# Tuning an antibody Fv against a HotDog ACOT-type domain

The starting design is an antibody Fv that sits across a β-strand of its target, a HotDog ACOT-type domain-containing protein from Euryarchaeota. All structures and binding effects here are inferred by computation, not observed in experiments.

Target: MSIMDTSAGMAASKFAHREFVTISVDALKFRKPAYQGDLIRTTAKVVWTSPRTAGLHVTSCRMSRSKWEGEEICSGFFFMVAIDDSMKPISIPQFTPNTEEEKLFWNLAKTARDAMK

Starting design: VH: QVQLVQSGAEVKETGESLNISCKVSGNSFEIAILSWVRQMPGNGLEWMGRIIAIFDSINYRPSFQGHVTISADKSTSTAYLQWRSLKASDTAMYYCARPPRGGSVTGRGGGYLAIWGQGTMVTVSS VL: EIVMTQSPLTLPVTPGAPASISCRSSQSLLNILGKNLLDWYLQKPGQSPQLLIYLASKRASGVPDRFSGSGSGTDFTLKISRVEAEDVGVYYCMQSITTTDFGQGTRLEIK

Predicted structure:
């Protein structure tokens, strides 16, 4: 299980207090390779919701020992479905984007989600 | 434990319509990524397309686009593969297959196919 | 569409001997998460295919540890450390980084 998938699951669970399973990942950017020994920091944020689905933006940054700044190596959208103990989809709290940045990522996630149809 | 149970063998004539089914036992149909795979007599495996029921997402191999229709009925936990007009070249074994419990997909394909139906033999005579 | 090329197409093996099957893709199968979207399947005579290896190297549930997968990018290998009679069948590699494509198959036979 990748660091990005685990980070997305934890962020979704914090947002909705539900169990989630990942259904699809739509990768927007793969910018740079990572090498053995690199320190990788991964962040995940809920940016979009539908009644039973959360869309998360996940970013991984390399923290090099020779550089003091992290650089983005990849990012993507994870679409996860909240489930009950019987593996049935259940409702989640809805995210309402308010800031311009939140609206931007909402629309990016929605575009990625709609492209799967 | 999830099982895929397919409809029975079919013997048809060219030009007839056909609908074959794949029923998912257990409670995970809606989050399933369900693929159809064709195997013509004496040949290898050929992915036809897949459906993700909760997303209403259907993706076809281009060579099958327009020739077959993949659909699902969430209320019966059943996926379908349909032809409006069969050709003799549609004679084949057809499998449905899926990843386990909400296995992740990072491409537009069907993911890894951990669970397979028993197959539906379709014979089309001219 | 990604071309998946298997070698050899027919593999006769003495019982107890190791076996190795190659799969080569026309494009890299490495996704954004650093995973190789390459699987291996076995279709025994008269049966549905069964998953052996997923993500290039992970064994599916119930698959004996004599089966192993390796490789990355465009070159992948399935190995069987000691072939048994029950291993007879056709082995397929499959990619799912785009739509999905199978290799042409490798028929493993006991000689």
């Amino acid at each position: 299980m990748s660091i990005m998938d685990t980070s997305a699951g934890m962020a979704a669970s914090k947002f909705a207090h539900r169990e989630f399973v990942t259904i699809s990942v739509d990768a927007l950017k793969f910018r740079k390779p990572a090498y053995q020994g690199d320190l990788i920091r991964t962040t995940a944020k809920v940016v979009w919701t539908s009644p039973r689905t959360a869309g998360l933006h996940v970013t991984s940054c390399r923290m090099s020992r020779s550089k003091w700044e992290g650089e983005e190596i990849c990012s993507g959208f994870f679409f996860m479905v909240a489930i009950d103990d019987s593996m049935k989809p259940i409702s989640i709290p809805q995210f309402t984007p308010n800031t311009e940045e939140e609206k931007l990522f909402w629309n990016l996630a929605k575009t990625a989600r709609d492209a799967m149809k | 434990q999830v099982q895929l149970v397919q409809s029975g063998a079919e013997v048809k004539e060219t030009g007839e319509s056909l609908n074959i089914s794949c029923k998912v036992s257990g409670n995970s149909f809606e989050i399933a990524i369900l693929s159809w795979v064709r195997q013509m007599p004496g040949n290898g495996l050929e992915w036809m397309g897949r459906i993700i029921a909760i997303f209403d997402s259907i993706n076809y191999r281009p060579s099958f686009q327009g020739h077959v229709t993949i659909s699902a009925d969430k209320s019966t936990s059943t996926a379908y593969l349909q032809w409006r007009s069969l050709k003799a070249s549609d004679t084949a074994m057809y499998y449905c297959a899926r990843p386990p419990r909400g296995g992740s997909v990072t491409g537009r394909g069907g993911g890894y196919l951990a669970i397979w139906g028993q197959g539906t033999m379709v014979t089309v005579s001219s | 569409e990604i071309v998946m090329t298997q070698s050899p197409l027919t593999l006769p093996v003495t019982p107890g001997a190791p076996a190795s099957i190659s799969c080569r893709s026309s494009q890299s199968l490495l996704n954004i998460l650093g995973k190789n979207l390459l699987d291996w399947y076995l279709q025994k005579p008269g049966q549905s295919p069964q998953l052996l290896i997923y993500l290039a190297s992970k064994r599916a549930s119930g698959v004996p540890d004599r089966f192993s997968g390796s490789g990355s990018g465009t070159d992948f290998t399935l190995k069987i450390s000691r072939v048994e009679a029950e291993d007879v069948g056709v082995y397929y590699c499959m990619q799912s980084i785009t739509t999905t494509d199978f290799g042409q198959g490798t028929r493993l036979e006991i000689k």

Numbering is sequential along each chain, not by an antibody scheme. In CDR-H3, heavy Val105 pairs its backbone with target Ile23 and Val25, while heavy Arg108 forms a salt bridge with target Asp26. In CDR-H2, heavy Phe55 lies against target Ile23, Thr53, Phe79, Val81, Arg113 and Met116. CDR-H1 reaches target Arg52 and Pro89, and CDR-L1 covers a patch around target Met4, Ala27 and Phe78.

Each trial is compared with the parent, meaning the best design so far.

## Trial 1: heavy E30D, heavy T106S, light L33R

As long as these mutations are included, the binder is predicted to fall far short of the parent. Heavy Glu30 loses reach at its salt bridge with target Arg52, heavy Thr106 only grazes target Val25, and light Leu33 becomes charged beside target Met4 and Phe78. The variant cannot be placed reliably, so the cause stays open.

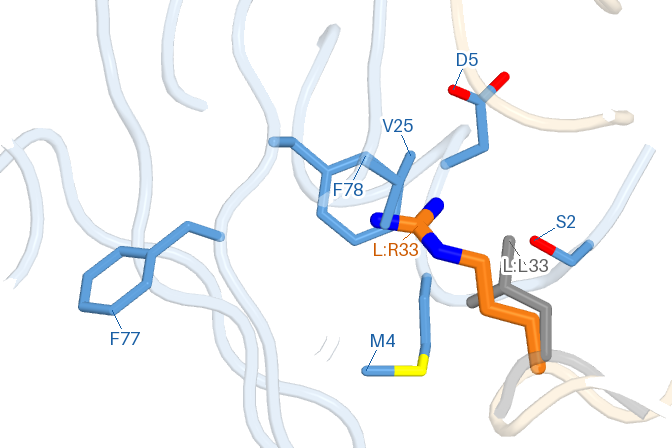
Light L33R overlaid on the parent's pose near target Met4, Asp5 and Phe78, with the old side chain gray, the new one orange and target residues blue. Here and below, any dashes link polar atoms that lie close in one sampled model; the description keeps to bonds found in a majority of the models.

## Trial 2: heavy I52T, heavy G102L, light L33I

The computed change in binding is a large decrease, with no dependable pose. Threonine offers target Ile23 less hydrophobic surface than heavy Ile52 does, leucine adds bulk near target Thr22, and isoleucine changes the shape facing target Met4 and Phe78. Any of these could contribute.

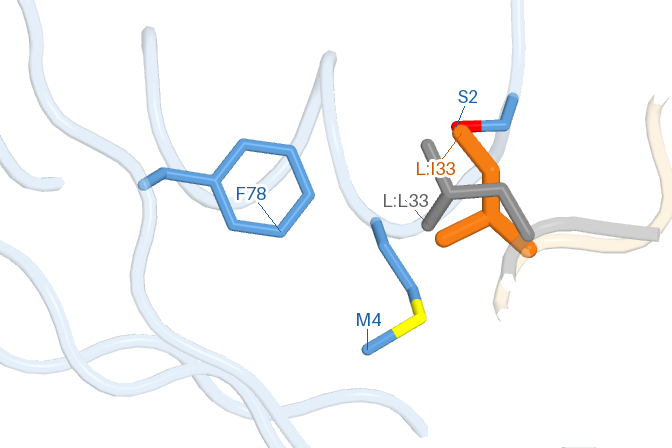
Light L33I overlaid on the parent's pose beside target Ser2, Met4 and Phe78.

## Trial 3: heavy S28A, heavy V105L, heavy T106V

With these in place, the binder is predicted to underperform the parent, and its placement is uncertain. Heavy Ser28 and Thr106 make only glancing contacts, but heavy Val105 pairs with the target strand. Leucine favors strand geometry less than valine does, making V105L a plausible but unproven cause.

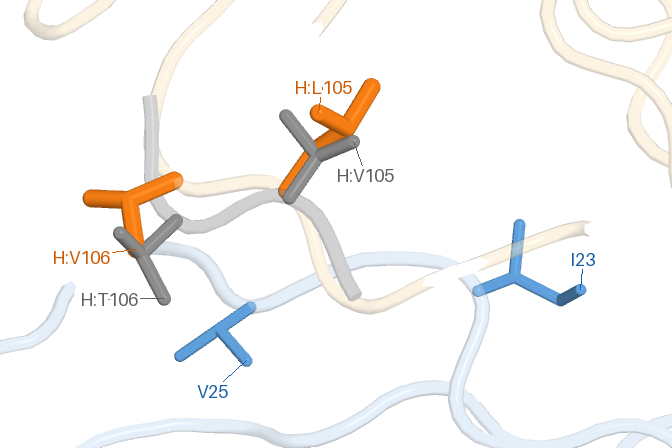
Heavy V105L and T106V with target Ile23 and Val25.

## Trial 4: heavy T106S, heavy R108K, light N31D

Think of this set as a predicted upgrade to binding; it becomes the parent. Heavy Ser106 still grazes target Val25, while heavy Lys108 gives up the salt bridge to target Asp26, so that bridge looks dispensable.

Light Asp31 now brushes target Arg31, a favorable charge match, and light Leu33 gains contact with target Ser2. These might explain the gain, but no mutation is isolated.

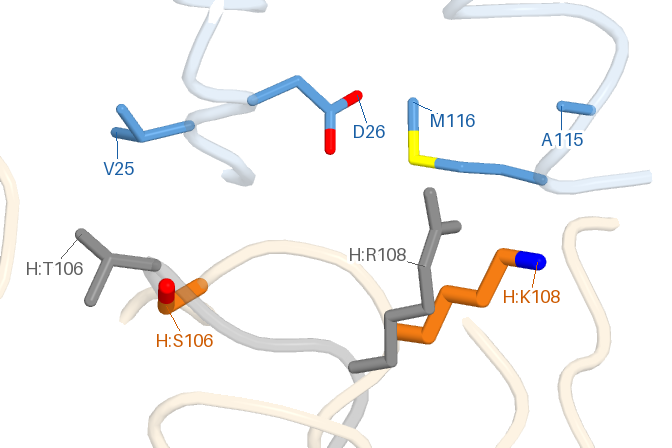
Heavy R108K and T106S near target Val25, Asp26 and Met116.

## Trial 5: heavy E30R, heavy S106N, light I97T

This variant's affinity is estimated to be far lower than the parent's. Arginine at heavy 30 turns the salt bridge with target Arg52 into a likely repulsion, whereas heavy Ser106 and light Ile97 only skim target Val25 and Phe30, respectively. The charge reversal is the natural suspect, though there is no reliable pose to check.

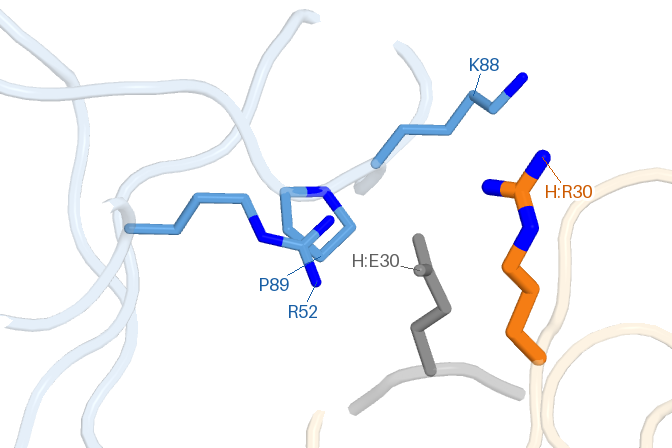
Heavy E30R overlaid on the parent's pose near target Arg52, Lys88 and Pro89.

## Trial 6: heavy E30D, light L33R

With this pair included, the binder is expected to outbind the parent, and both are carried forward. Heavy Asp30 loses the bridge to target Arg52 but stays against target Pro89. Light Arg33 keeps leucine's contacts with target Ser2, Met4 and Phe78 and adds a salt bridge to target Asp5. Arginine suits such a spot, with a hydrocarbon stem for packing and a charged tip for the acid.

Both mutations appear in trial 1, as does T106S. Only heavy R108K and light N31D separate the two designs, so background evidently matters.

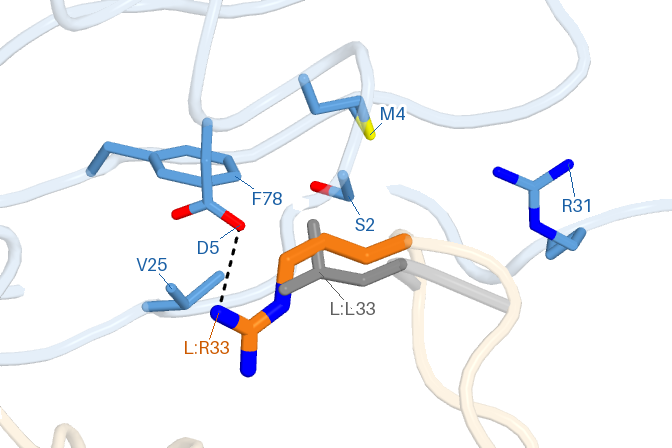
Light L33R with target Ser2, Met4, Asp5 and Phe78.

## Trial 7: heavy I58Q, light I32E

Predicted binding drops sharply, and no trustworthy pose emerges. In the parent, light Ile32 nestles against target Met4, Val25, Ala27 and Cys74, a largely nonpolar site where glutamate would probably be costly to bury. Heavy Ile58 bonds to target Met116 backbone to backbone, which glutamine could in principle preserve.

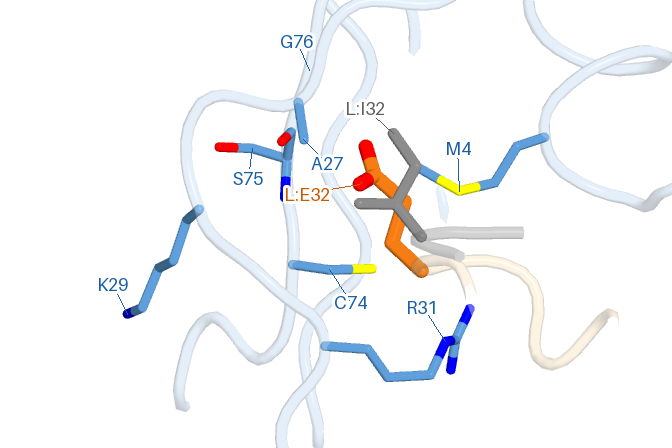
Light I32E overlaid on the parent's pose among target Met4, Ala27, Arg31 and Cys74.

## Trial 8: heavy S57W, heavy V105F

With these in place, the modelled binder badly underperforms the parent and has no settled position. Heavy Ser57 hydrogen-bonds to the backbone of target Met116, and heavy Val105 lies against target Ser24 while pairing with the strand. Aromatic rings may be too large for one or both spots.

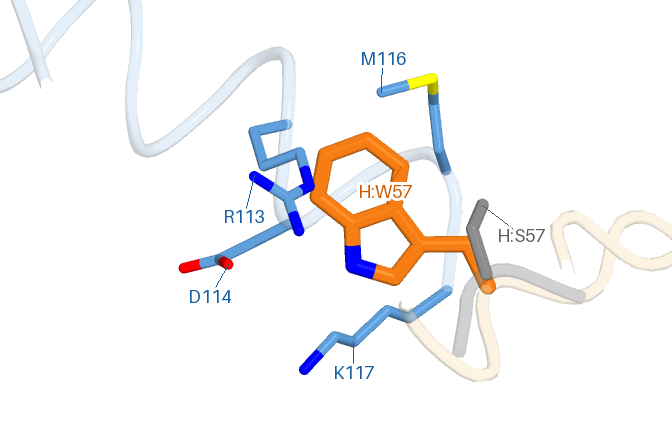
Heavy S57W overlaid on the parent's pose near target Arg113, Met116 and Lys117.

## Trial 9: heavy S28Y, heavy D56E, light R33Y

Treat this set as a major predicted downgrade. Heavy Tyr28 settles against target Met87, and heavy Glu56, like the aspartate, hardly reaches target Lys117. Light Tyr33 contacts target Met1, Met4, Val25 and Phe78 but loses Ser2 and the Asp5 salt bridge.

Packing also disappears between heavy Ile31 and target Pro89, heavy Phe55 and target Met116, and light Ile32 and target Val25. The new aromatic contacts apparently cannot cover these losses.

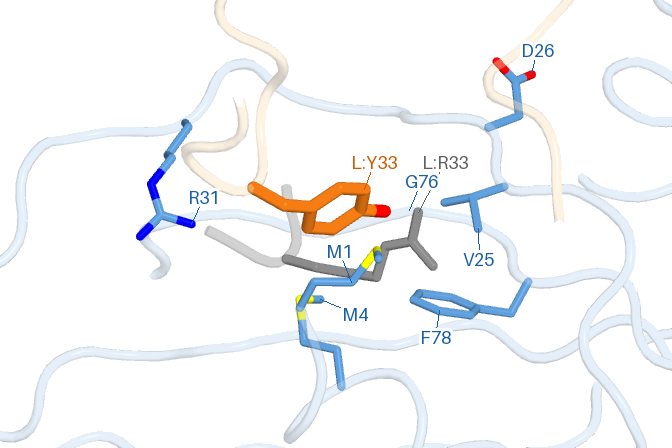
Light R33Y with target Met1, Met4, Val25 and Phe78.

## Trial 10: heavy I31W, heavy S104L

Estimated affinity for this variant is well below the parent's. Heavy Ile31 rests on target Met87 and Pro89, and heavy Ser104 on target Thr22 and Ile23. Both replacements add bulk at existing contacts, so crowding is a reasonable guess, but the pose is too uncertain to confirm it.

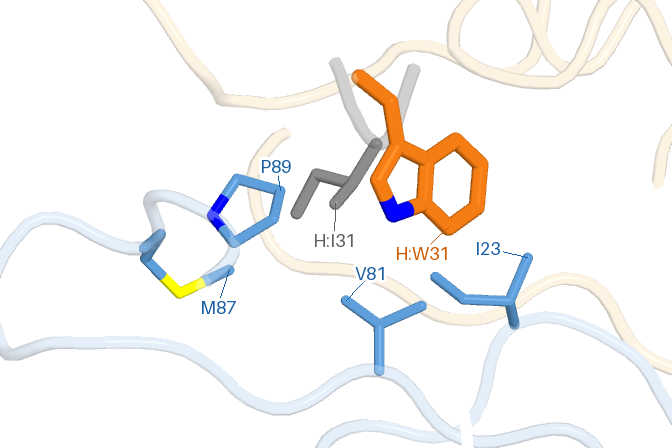
Heavy I31W overlaid on the parent's pose near target Ile23, Val81, Met87 and Pro89.

## Trial 11: heavy A53V, heavy S57A

As long as this pair is present, the binder should beat the parent by prediction, so it becomes the new parent. Heavy 53 has no stable target contact either way. Heavy Ala57 gives up serine's hydrogen bond but stays against target Met116, and heavy Ile31 loses target Pro89.

The contacts don't explain the gain. Valine may steady CDR-H2, or a methyl group may suit the methionine better than a hydroxyl does.

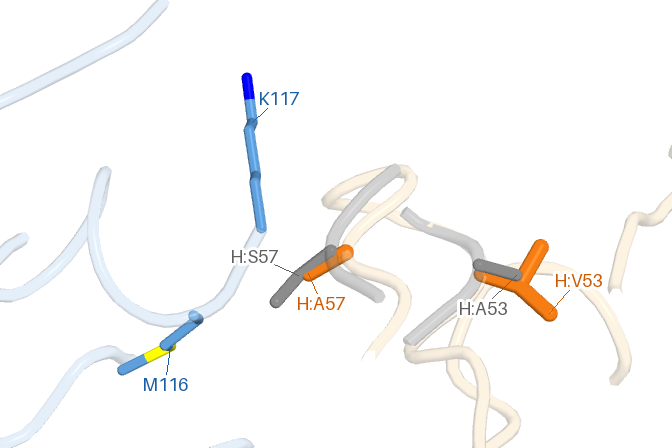
Heavy S57A and A53V near target Met116 and Lys117.

## Trial 12: heavy I52L, heavy Y112D, light R33I

The computed effect is a steep decrease in binding, without a credible pose. Isoleucine at light 33 cannot form the salt bridge to target Asp5. Heavy Ile52 only brushes target Ile23 and Met116, and heavy Tyr112 has no lasting target contact, though replacing its ring with an acid could unsettle CDR-H3.

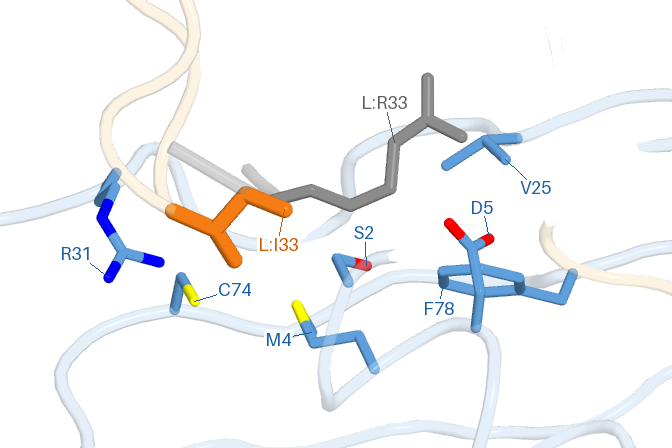
Light R33I overlaid on the parent's pose near target Met4, Asp5 and Phe78.

## Trial 13: heavy S104V, heavy S106Y

With these in place, the binder roughly matches the parent in predicted binding, and the parent stays. Heavy Val104 keeps target Thr22 and trades Ile23 for Ser24, while heavy Tyr106 makes fuller contact with target Val25. Heavy Val105 loses target Ser24 and light Arg33 loses target Ser2, so gains and losses may cancel.

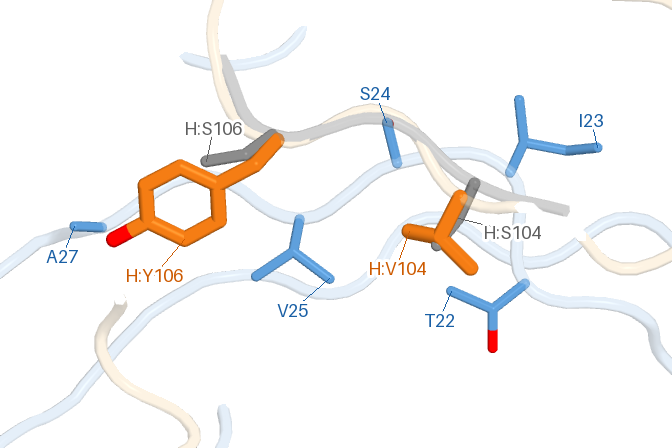
Heavy S104V and S106Y along target Thr22, Ile23, Ser24 and Val25.

## Trial 14: heavy R50P, heavy G107E, light R33Y

Count this set as a severe downgrade to predicted binding, with no reliable placement. Proline removes the hydrogen bond from heavy Arg50 to the backbone of target Met116 and may distort the antibody's own strand. Glutamate adds bulk where heavy Gly107 pairs with target Val25, and tyrosine forfeits the bridge to target Asp5. Each is a plausible cause.

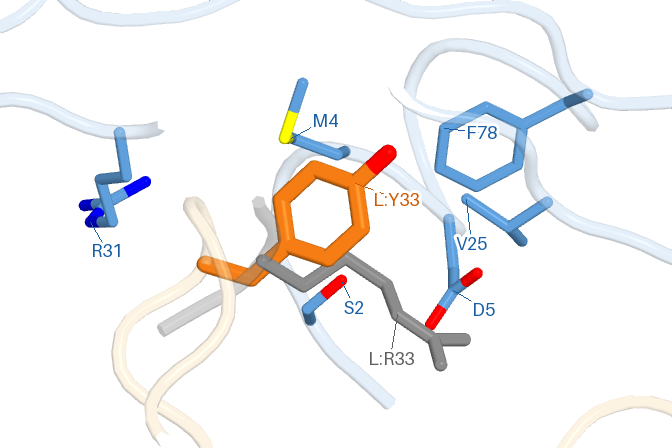
Light R33Y overlaid on the parent's pose near target Met4, Asp5 and Phe78.

## Trial 15: heavy N27K, heavy S28G, heavy A57V

Affinity here is estimated to be close to that of the parent, which is retained. Heavy Lys27 exchanges a hydrogen bond to the backbone of target Ser86 for packing against Ser86 and Met87, and heavy Gly28 still skims that methionine. Heavy Val57 reaches target Lys117 as well as Met116, and heavy Asn59 gains a hydrogen bond to the Met116 backbone. Valine seems to fit, without a net benefit in this combination.

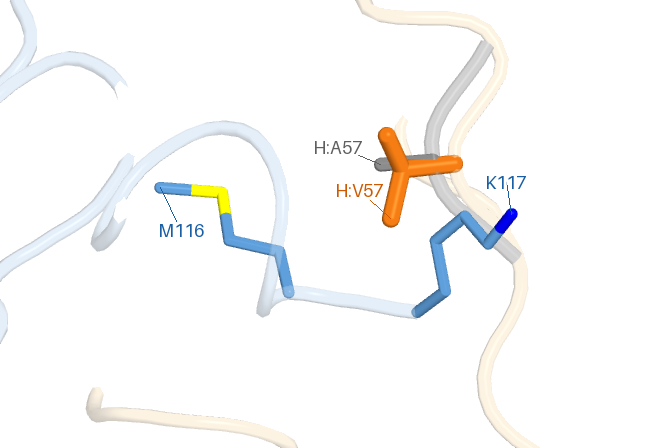
Heavy A57V beside target Met116 and Lys117.

## Trial 16: heavy S28Y, heavy G102R

With this pair included, the binder is expected to track the parent closely, so neither is kept. Both new side chains rest on target Met87, and heavy Arg102 forms a salt bridge with target Glu19. Heavy Ile31 regains target Pro89, but heavy Phe55 loses target Val81, perhaps offsetting the additions. Since S28Y is tolerated here, it is a less likely cause of the drop in trial 9.

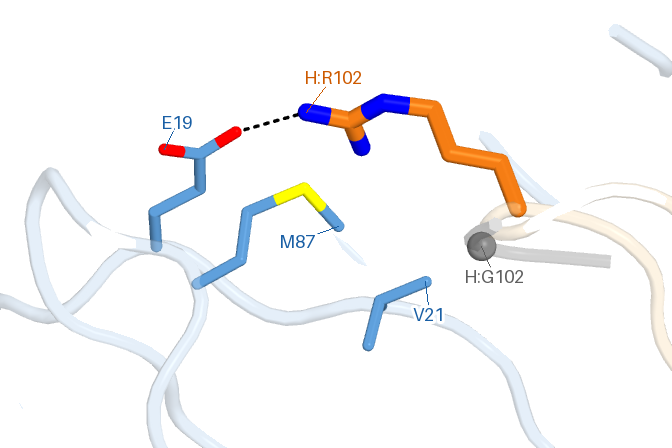
Heavy G102R with target Glu19, Val21 and Met87.

## Trial 17: heavy S28K, heavy S104T

The computed change is a decrease in binding, and the parent stays. Heavy Lys28 lies more firmly against target Met87, and heavy Thr104 keeps target Thr22 and Ile23. Light Arg33 loses target Ser2, but that also happens in trial 13 at no net cost, so the contacts leave this result unexplained.

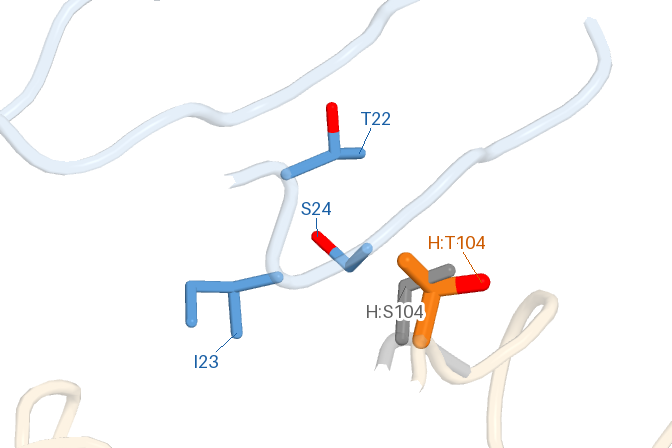
Heavy S104T beside target Thr22, Ile23 and Ser24.

## The final design and what the target wants

The best design comes from trial 11. It carries heavy E30D, A53V, S57A, T106S and R108K, plus light N31D and L33R, and is predicted to bind far better than the start, with a confidently modelled interface.

Final design: VH: QVQLVQSGAEVKETGESLNISCKVSGNSFDIAILSWVRQMPGNGLEWMGRIIVIFDAINYRPSFQGHVTISADKSTSTAYLQWRSLKASDTAMYYCARPPRGGSVSGKGGGYLAIWGQGTMVTVSS VL: EIVMTQSPLTLPVTPGAPASISCRSSQSLLDIRGKNLLDWYLQKPGQSPQLLIYLASKRASGVPDRFSGSGSGTDFTLKISRVEAEDVGVYYCMQSITTTDFGQGTRLEIK

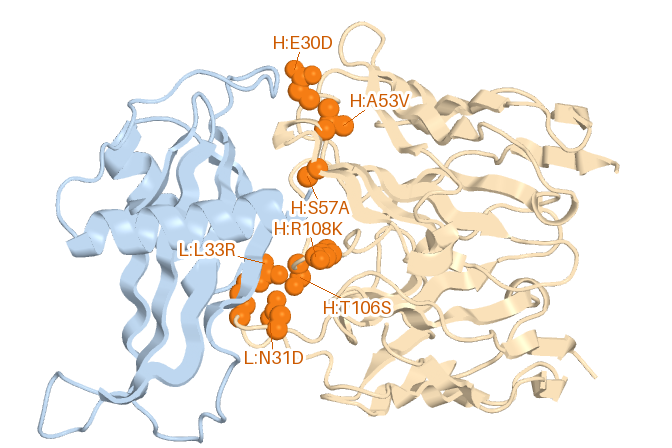
The whole final complex, with the target pale blue, the binder pale orange and side chains that differ from the start as orange spheres.

The predictions favor a CDR-H3 that pairs with the target strand at Ile23 and Val25, using valine at heavy 105 and glycine at heavy 107. Beside it, heavy Phe55 and Ile54 supply hydrophobic packing around target Val81, although neither is varied here. At target Met116, they favor heavy Arg50 for the backbone hydrogen bond and a small nonpolar residue at heavy 57. On the light chain, they favor hydrophobic Ile32, with Arg33 spanning the target's Met4 and Phe78 patch and its Asp5.

Because mutations come in groups, the warnings are tentative. The predictions disfavor combinations with larger side chains at heavy 105 or 107, tryptophan at heavy 31 or 57, arginine at heavy 30, an acid at light 32, or isoleucine or tyrosine at light 33. The starting salt bridges to target Arg52 and Asp26 appear expendable, and extra packing against target Met87 brings no predicted gain in any combination tried.